# A nanobody against a mixed apolar and charged site on a minor capsid protein

This site on a minor capsid protein posed a familiar chemical problem: hydrophobic side chains lay among acidic and basic ones. A binder had to cover the apolar surface while accommodating charges that are costly to strip of water. No experimental measurements were used; the structures and binding effects alike were computational predictions.

Target sequence, possibly one domain of the protein: MNILDIFGDHTITAWQTVQTAYGPKKGPERLIQGCMVVEENKLVRDSNGAEIVSTAQAAIPPEAKQDLEPGTMVRLPSGRETTVISVESVEPLSLPLPSFVRLNLA

Starting nanobody: EVQLVESGGGLVQPGGSLRLSCAASGGIPSDLIIGWFRQAPGKEREFVAAIKLSSGATAYADSVKGRFTISADNSKNTAYLQMNSLKPEDTAVYYCAKIDPGDDYDWGQGTLVTVSS

The two are predicted to dock like this:
Amino acid sequence: MNILDIFGDHTITAWQTVQTAYGPKKGPERLIQGCMVVEENKLVRDSNGAEIVSTAQAAIPPEAKQDLEPGTMVRLPSGRETTVISVESVEPLSLPLPSFVRLNLA
Amino acid sequence: EVQLVESGGGLVQPGGSLRLSCAASGGIPSDLIIGWFRQAPGKEREFVAAIKLSSGATAYADSVKGRFTISADNSKNTAYLQMNSLKPEDTAVYYCAKIDPGDDYDWGQGTLVTVSS
């Protein structure tokens, strides 16, 4: 059972920044539906173990994880634009397989 | 921050019924999702059922479908878990918790349900 299939009613937009001869440029947008987003401050650890404040977190379907990495740009349902700090696979509520991926957003 | 307190556990015979309550207080989000979880001795904590208070949407673990019903009274900010046709394998400490993507769950004491002759 995937809890996002039942409770995931948010959509986020993601894109990469691509480097060009004229500086950074916005890449193509991707819509990710079926998400749960909360805009709250939470102390998280980045990939180096350093503590950093995340101002929003999103649970996304596991199949949407592709091409999401730290630094990816994200637009929240509120319209606020932010970036991915870290990406975690979360075991949802003692299920045997991951049912969502958590984005910790700046 | 929202605080959740579970109650209603007890001893019941197989085939019996029991209703658990999960009362929310404090900073209650408009999109609060309350989940019930249980942990039997020597086993991992497992998901039982959840309800989103704003929409009434529900989810159930397969092991409890058809026997357990989760509901909510939004005027009281309380979720209820009606447990029918109870079996000895339903014996566990039951916990309620908020479900959101940013939370590391901070489990309370829980409420003990014992199903025994």
């Amino acid at each position: 059972m995937n809890i996002l299939d039942i409770f995931g009613d948010h959509t986020i937009t993601a894109w990469q920044t691509v480097q060009t001869a004229y500086g950074p440029k916005k890449g193509p947008e991707r819509l990710i539906q079926g998400c749960m987003v909360v805009e709250e401050n939470k102390l998280v650890r980045d990939s180096n173990g350093a503590e950093i404040v995340s101002t929003a977190q999103a649970a996304i379907p596991p199949e949407a994880k592709q091409d999401l990495e730290p630094g990816t740009m994200v637009r929240l349902p509120s319209g606020r634009e932010t970036t991915v700090i870290s990406v975690e696979s979360v075991e949802p509520l003692s299920l045997p397989l991951p049912s969502f991926v958590r984005l910790n957003l700046a | 921050e929202v605080q959740l307190v579970e109650s209603g556990g007890g001893l019941v015979q197989p085939g019996g019924s029991l209703r658990l309550s999960c009362a929310a207080s404090g900073g209650i989000p408009s999109d609060l999702i309350i989940g019930w979880f249980r942990q039997a001795p020597g086993k991992e904590r497992e998901f039982v059922a959840a309800i989103k208070l704003s929409s009434g949407a529900t989810a159930y673990a397969d092991s409890v479908k058809g026997r357990f019903t989760i509901s909510a009274d939004n005027s009281k900010n309380t979720a209820y878990l009606q447990m029918n046709s109870l079996k000895p394998e339903d014996t566990a400490v039951y916990y309620c918790a908020k479900i959101d993507p940013g939370d590391d769950y901070d489990w309370g004491q829980g409420t003990l349900v014992t199903v025994s002759s």

Residues are numbered sequentially along each chain, not by an antibody scheme. In the starting model, the binder's Ile33, Ala50, Lys52, Ala57 and Ala59 surrounded the target's helical Phe7, while the binder's CDR3 loop lay across the target's strands. A script chose the replacements, and each trial was compared with the incumbent, the best design up to that point.

## CDR3 and the target's strands

Trial 1 assessed the P29S and P101R variant, whose predicted binding was stronger than that of the starting design. The binder's Pro101 had rested on the target's strands around Val38 and Gln57, with a backbone hydrogen bond to the target's Arg102. Arginine traded these contacts for a salt bridge to the target's Glu40, despite the like charge of neighbouring Lys42. Ser29 in CDR1 added a backbone hydrogen bond to Glu40, which proline had not steadily touched, and the binder's Asp103 settled against the target's Val90 and Phe100. Better pairing of Glu40 plausibly helped, and both replacements were carried forward.

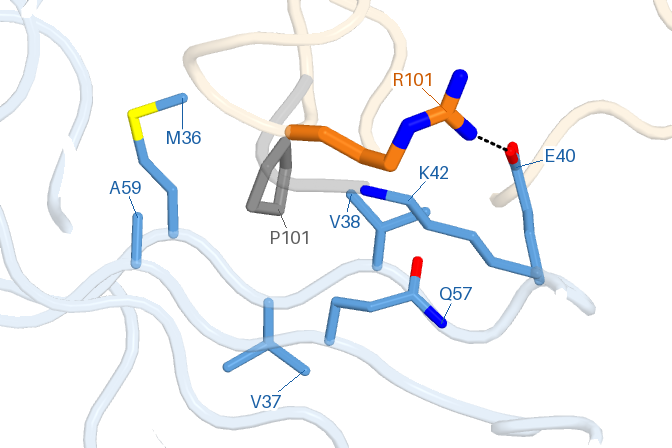
P101R near the target's Val38, Glu40, Lys42 and Gln57, with the old side chain gray, the new one orange and target residues blue. Each close-up shows one of several predicted models, with close polar atoms joined by dashes; a bond that most other predictions lack is treated as absent in the text.

In trial 2, introducing D103K and Y105W greatly decreased predicted affinity. The binder's Asp103 had formed a salt bridge with the target's Arg102, and its Tyr105 had lain against the target's Leu95 and Leu97. The variant could not be placed reliably, so its contacts were unknown. Lysine facing arginine would turn attraction into repulsion, though the larger tryptophan may also have mattered.

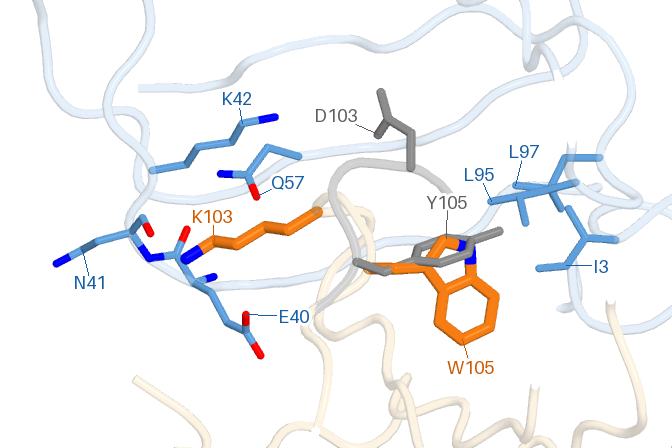
Y105W and D103K, laid onto the incumbent's pose, near the target's Glu40, Lys42, Leu95 and Leu97.

Trial 3 predicted that if G27R, I51L, A57Y and G102I were introduced, binding would weaken sharply. The binder's Ala57 had sat against the target's Phe7, whereas the other replaced residues had only grazed the target. No dependable model of the complex emerged. Tyrosine may have crowded Phe7, but the four replacements could not be separated.

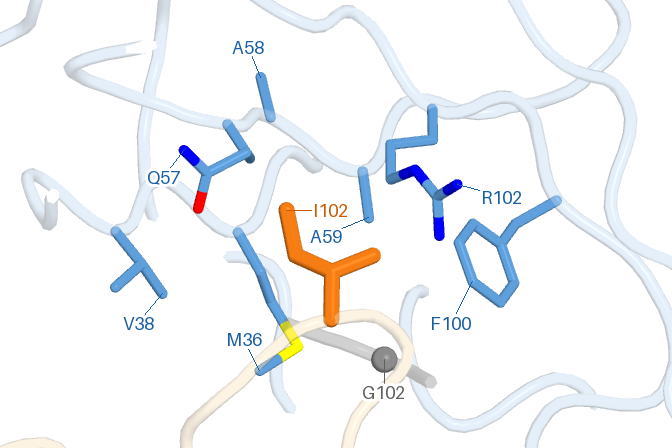
G102I near the target's Met36, Val38, Ala59 and Phe100.

Trial 4 examined the D31F, I33L, D100E and G102S variant, and its computed binding was far weaker than the incumbent's. Its position on the target was uncertain. Phenylalanine could not reproduce the hydrogen bond from the binder's Asp31 to the target's His10, and leucine changed a shape that had fitted against the target's Phe7. Glutamate also preserved a negative charge close to the target's Glu40. Any of these might have contributed.

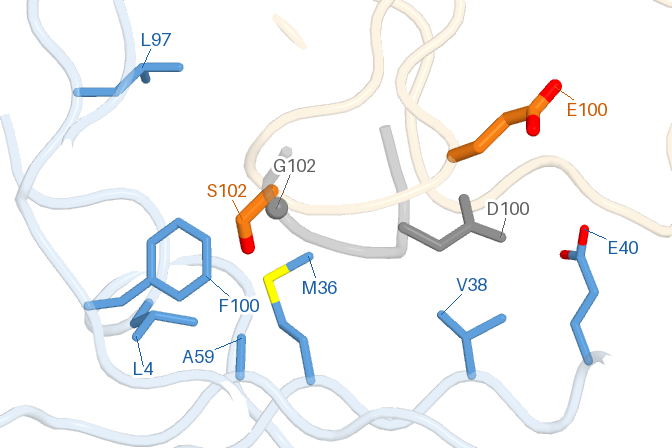
G102S and D100E near the target's Met36, Val38, Glu40 and Phe100.

## The flank of CDR3 and the target's leucine-rich loop

Introducing I34L, G102L, D104P and Y105N in trial 5 lowered predicted affinity. The binder's Gly102 had scarcely reached the target, whereas leucine nestled among the target's Ile3, Leu4, Met36 and Phe100. Pro104 met the target's Leu95 but gave up aspartate's salt bridges to the target's Lys42 and Arg102. Asn105 lost tyrosine's contacts with the target's leucines, and position 34 made no steady contact either way. The new apolar packing apparently did not cover the losses.

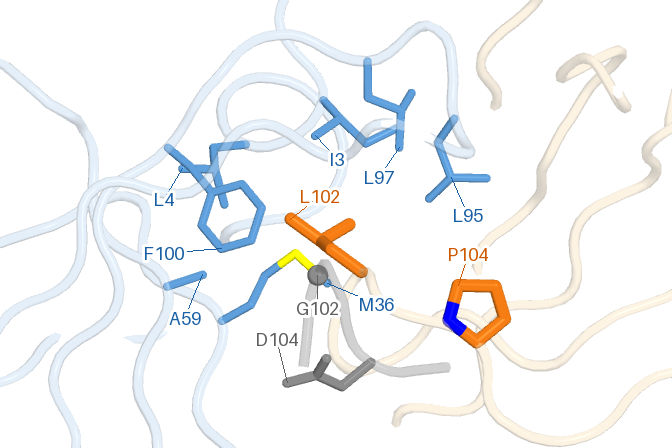
G102L and D104P near the target's Ile3, Leu4, Met36, Leu95 and Phe100.

If only D104P and Y105N were introduced, as in trial 6, binding was expected to weaken greatly. Again the binder's Pro104 exchanged salt bridges for contact with the target's Leu95, and its Asn105 found no lasting partner. Comparison with trial 5 suggested that I34L and G102L together had cushioned the loss, probably through the binder's Leu102, which touched the target.

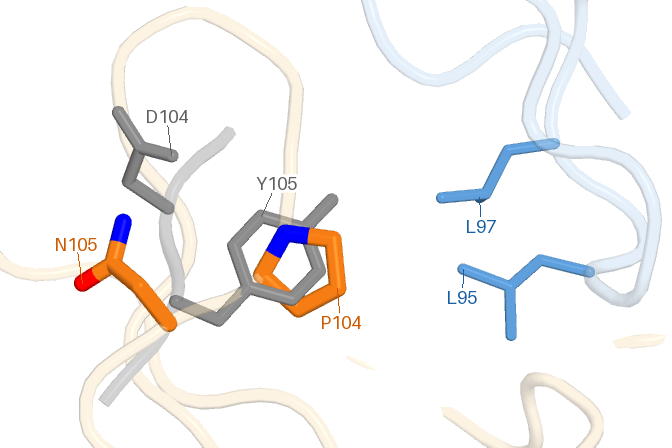
D104P and Y105N near the target's Leu95 and Leu97, with the old binder laid onto the new pose.

The A57N and G102D variant was assessed in trial 7, and its modelled binding was weaker than the incumbent's. Asparagine kept alanine's contact with the target's Phe7. The binder's new Asp102 lay against the target's Ala59 and Phe100 and paired with the target's Arg102. However, the binder's Asp103 left the target's Val90 and Phe100, and its Asp104 lost the bridge to the target's Lys42. A third consecutive aspartate may have competed with its neighbours, so that a new salt bridge cost existing contacts.

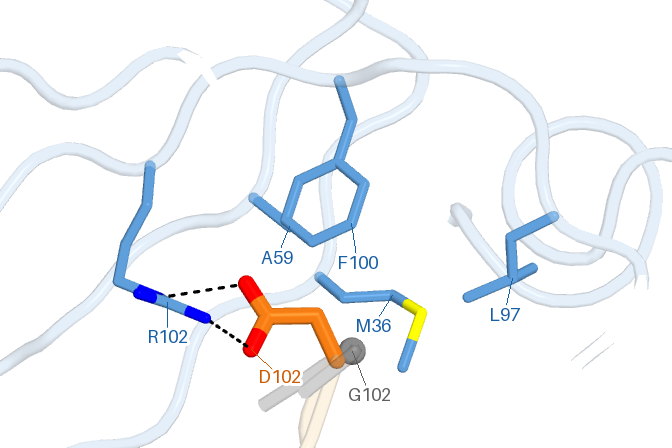
G102D near the target's Met36, Ala59, Phe100 and Arg102.

Introducing S29R and Y105M in trial 8 left predicted affinity about unchanged, and the incumbent stayed. The binder's Arg29 lost serine's backbone hydrogen bond and merely brushed the target's Val38, Glu39 and Glu40. Its Met105 skimmed the target's Ser94 instead of resting on the leucines. Neither former contact therefore seemed indispensable.

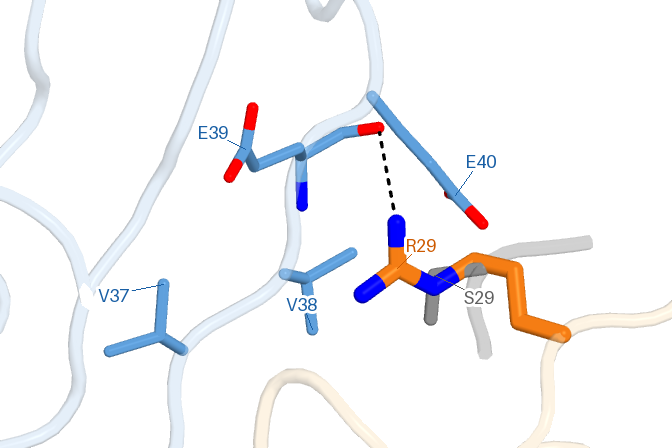
S29R near the target's Val37, Val38, Glu39 and Glu40.

## The Phe7 helix and the centre of the interface

In trial 9, if A50W and D103H were introduced, binding was predicted to weaken severely. No reliable arrangement of the complex was found. The binder's small Ala50 had directly adjoined the target's Phe7, where tryptophan probably lacked room. Histidine at the binder's position 103 also removed the negative charge that had paired with the target's Arg102.

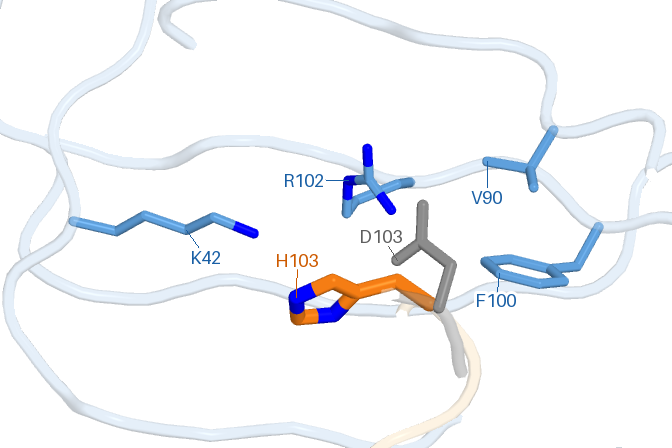
D103H near the target's Lys42, Val90, Phe100 and Arg102.

Trial 10 concerned the D100E and D103N variant, whose predicted binding was far weaker than the incumbent's. Its placement was unresolved, although both replacements looked conservative. The binder's Asp100 had touched the target's Val38 near Glu40, and glutamate could have carried the like charge closer. Asn103 kept roughly the shape of aspartate but could not form its salt bridge.

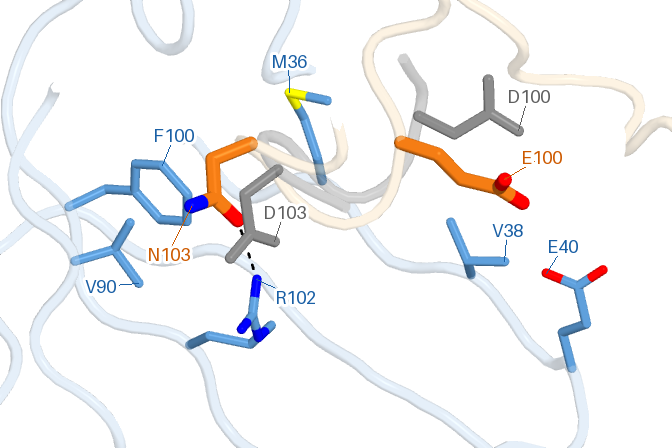
D103N and D100E near the target's Val38, Glu40, Phe100 and Arg102.

Introducing A57S, I99M, D100N and G102I in trial 11 increased predicted affinity. The binder's Ser57 and Met99 retained their predecessors' contacts with the target's Phe7 and Ile3, respectively. Asn100 stayed on the target's Val38 without a charge to repel Glu40. Ile102 filled the space that glycine had left among the target's Ile3, Leu4, Met36, Ala59 and Phe100. Relief of repulsion and added packing were both credible causes, even though some contacts with the target's Val90 and Leu95 disappeared. All four replacements entered the incumbent. G102I had also appeared in trial 3, so that loss may have come from its companions.

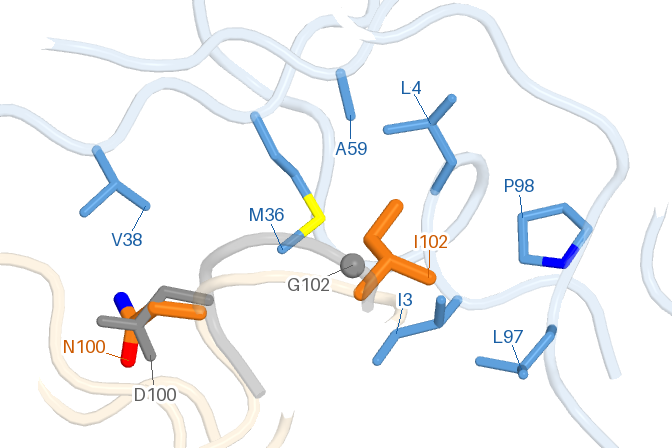
G102I and D100N near the target's Ile3, Leu4, Met36, Val38 and Ala59.

If I102G and D104P were then introduced, as in trial 12, binding was expected to improve. Restoring glycine surrendered isoleucine's packing, while proline gave up the salt bridge to the target's Lys42 and made no steady contact. The binder shifted, however: its Asp103 regained the target's Val90, and its Tyr105 lay against and hydrogen-bonded to the target's Glu40. The binder's Arg101 escaped the close like-charge approach to Lys42, although hydrogen bonds to the target's His10 and Phe7 backbone were lost.

Flexible glycine and rigid proline may together have reshaped the loop, and both were carried forward. Proline had accompanied losses in trials 5 and 6, but there it came with Asn105 in a different background.

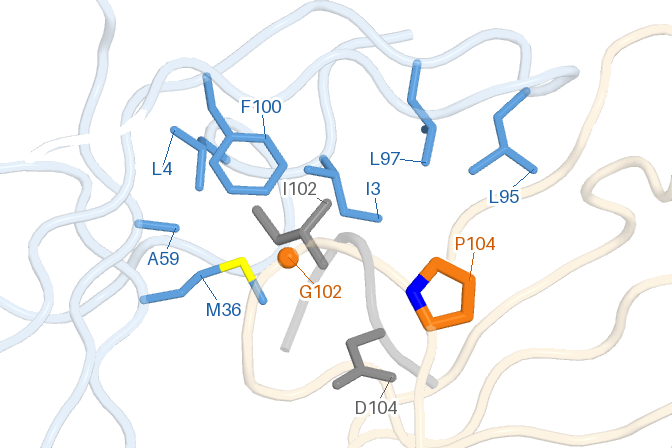
I102G and D104P near the target's Ile3, Met36, Leu95 and Phe100.

## Around the target's Glu40 and Arg102

Trial 13 assessed the I51L and R101W variant, and its computed binding was far weaker than the incumbent's. The binder's position 51 only grazed the target's Phe7 with either residue. Its Arg101 had paired with the target's Glu40, leaned on Lys42 and hydrogen-bonded to Gln57. Tryptophan instead spread over the target's Met36, Gln57, Ala59 and Arg102, recalling the original proline. The binder's Asp103 lost both its packing and its salt bridge, suggesting that position 101 also helped to position the rest of the loop.

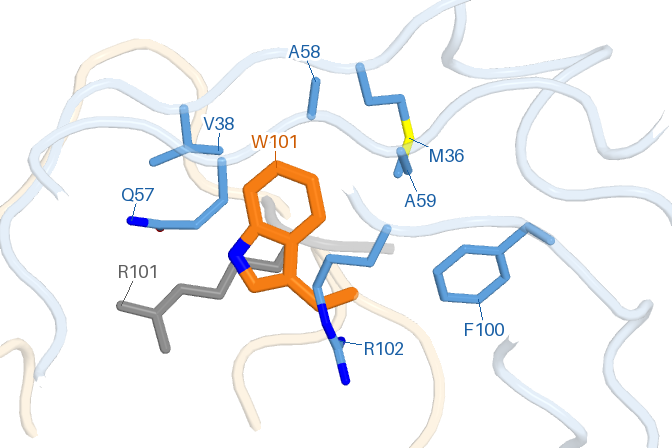
R101W near the target's Met36, Gln57, Ala59 and Arg102.

Introducing I33S and M99R in trial 14 greatly reduced predicted affinity, and no trustworthy pose was obtained. The binder's Ile33 and Met99 had covered the target's helical Phe7 and Ile3. A small polar residue and a charged one were probably poor substitutes against that hydrophobic surface.

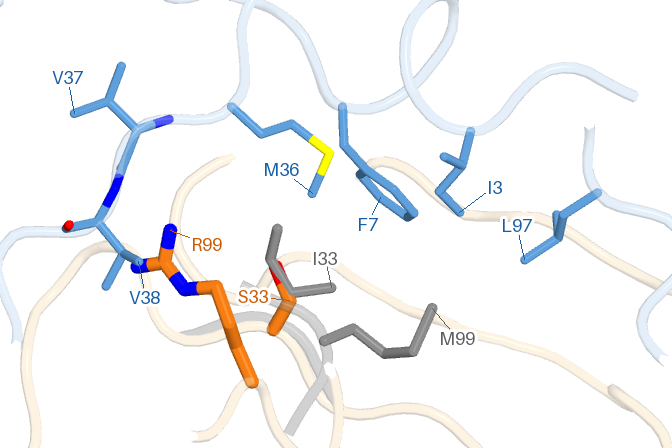
M99R and I33S, laid onto the incumbent's pose, near the target's Ile3, Phe7 and Met36.

Trial 15 predicted that if S57G, N100S, D103A and P104W were introduced, binding would fall steeply. The complex could not be modelled with confidence. Smaller side chains replaced those touching the target's Phe7 and Val38, and tryptophan displaced the loop's proline. Alanine also removed the binder's salt bridge to the target's Arg102, a plausible cause among several.

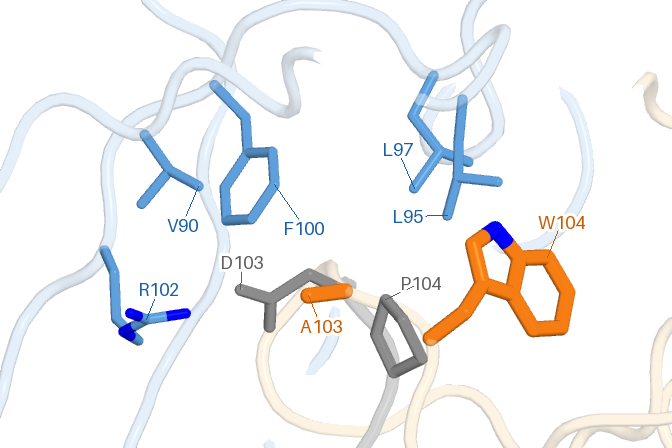
D103A and P104W near the target's Val90, Leu95, Phe100 and Arg102.

The N100M and R101S variant was examined in trial 16, and its modelled binding was much weaker than the incumbent's. Methionine kept asparagine's contact with the target's Val38. Serine touched the target's Gln57 and Ala59 but could not replace arginine's salt bridge to Glu40. The binder's Tyr105 also lost its hydrogen bond to Glu40, and its Asp103 slipped off the target's Val90 and Phe100. As in trial 13, removing arginine appeared to unsettle its neighbours.

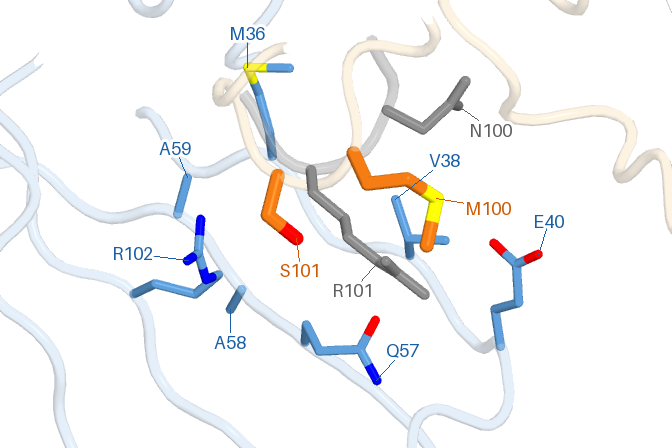
R101S and N100M near the target's Val38, Glu40, Gln57 and Ala59.

Introducing N100D and Y105V in trial 17 sharply decreased predicted affinity, leaving the binder's placement uncertain. Aspartate returned a negative charge to the vicinity of the target's Glu40, while valine could not supply tyrosine's hydrogen bond to that residue. Earlier incumbents had tolerated Asp100, so the cost may have depended on the shifted pose or on losing tyrosine.

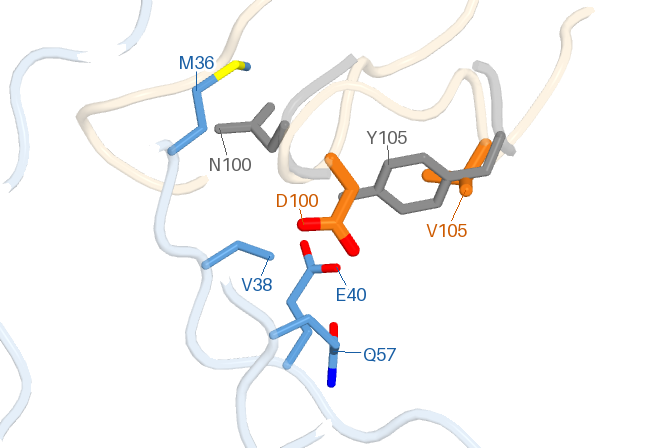
N100D and Y105V, laid onto the incumbent's pose, near the target's Met36, Val38, Glu40 and Gln57.

If G102E and D103N were introduced, as in trial 18, binding was expected to weaken greatly. No convincing pose resulted. Moving the acid one position along the binder's loop placed it where glycine had skirted the target's apolar Ile3, Met36 and Phe100. It apparently could not substitute for the pairing of the binder's Asp103 with the target's Arg102.

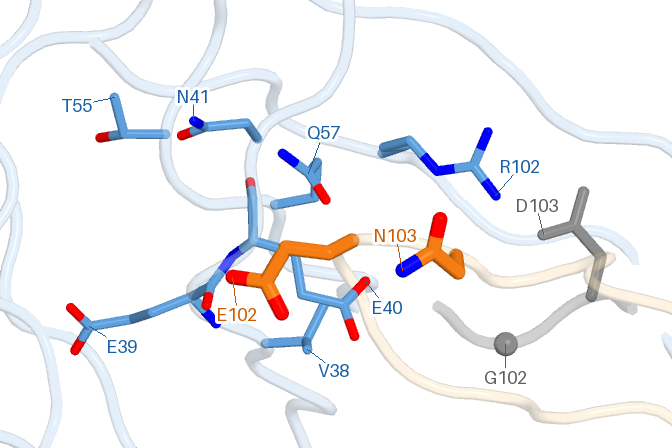
G102E and D103N, laid onto the incumbent's pose, near the target's Val38, Glu40, Gln57 and Arg102.

## What the site asked of a binder

The best design was that of trial 12, which carried P29S, A57S, I99M, D100N, P101R and D104P relative to the start. Its interface was modelled confidently, and its predicted binding was far stronger than the starting nanobody's.

Final sequence: EVQLVESGGGLVQPGGSLRLSCAASGGISSDLIIGWFRQAPGKEREFVAAIKLSSGSTAYADSVKGRFTISADNSKNTAYLQMNSLKPEDTAVYYCAKMNRGDPYDWGQGTLVTVSS

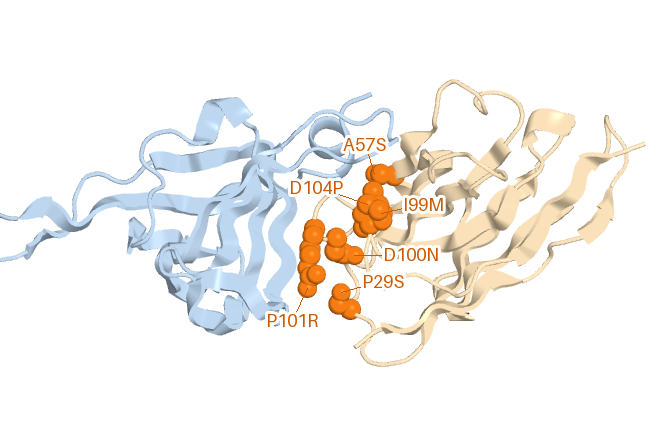
The whole final complex, with the target pale blue, the binder pale orange and side chains that differ from the start shown as orange spheres.

The predictions favored a close, largely apolar fit around the target's helix. The binder's Ile33 and small residues at 50, 57 and 59 enclosed the target's Phe7, and its Met99 covered the target's Ile3. At the margins, the binder's Phe47 met the target's Met1 and Pro96, and its Lys52 paired with the target's Asp9.

Across the strands, they favored precisely placed charges. The binder's Lys98, Arg101 and Tyr105 converged on the target's Glu40, with neutral Asn100 on nearby Val38. The binder's Asp103 paired with the target's Arg102 beside Val90 and Phe100, and every variant that replaced it lost a reliable pose, though always alongside other replacements. Gly102 and Pro104 of the binder appeared useful together for loop shape.

Because replacements came in groups, the warnings remained inferences. The predictions favored keeping Arg101 and Asp103 in the binder, and avoiding bulky aromatics at its positions 50 and 57, small polar or charged residues at 33 and 99, and acids at 100 or 102.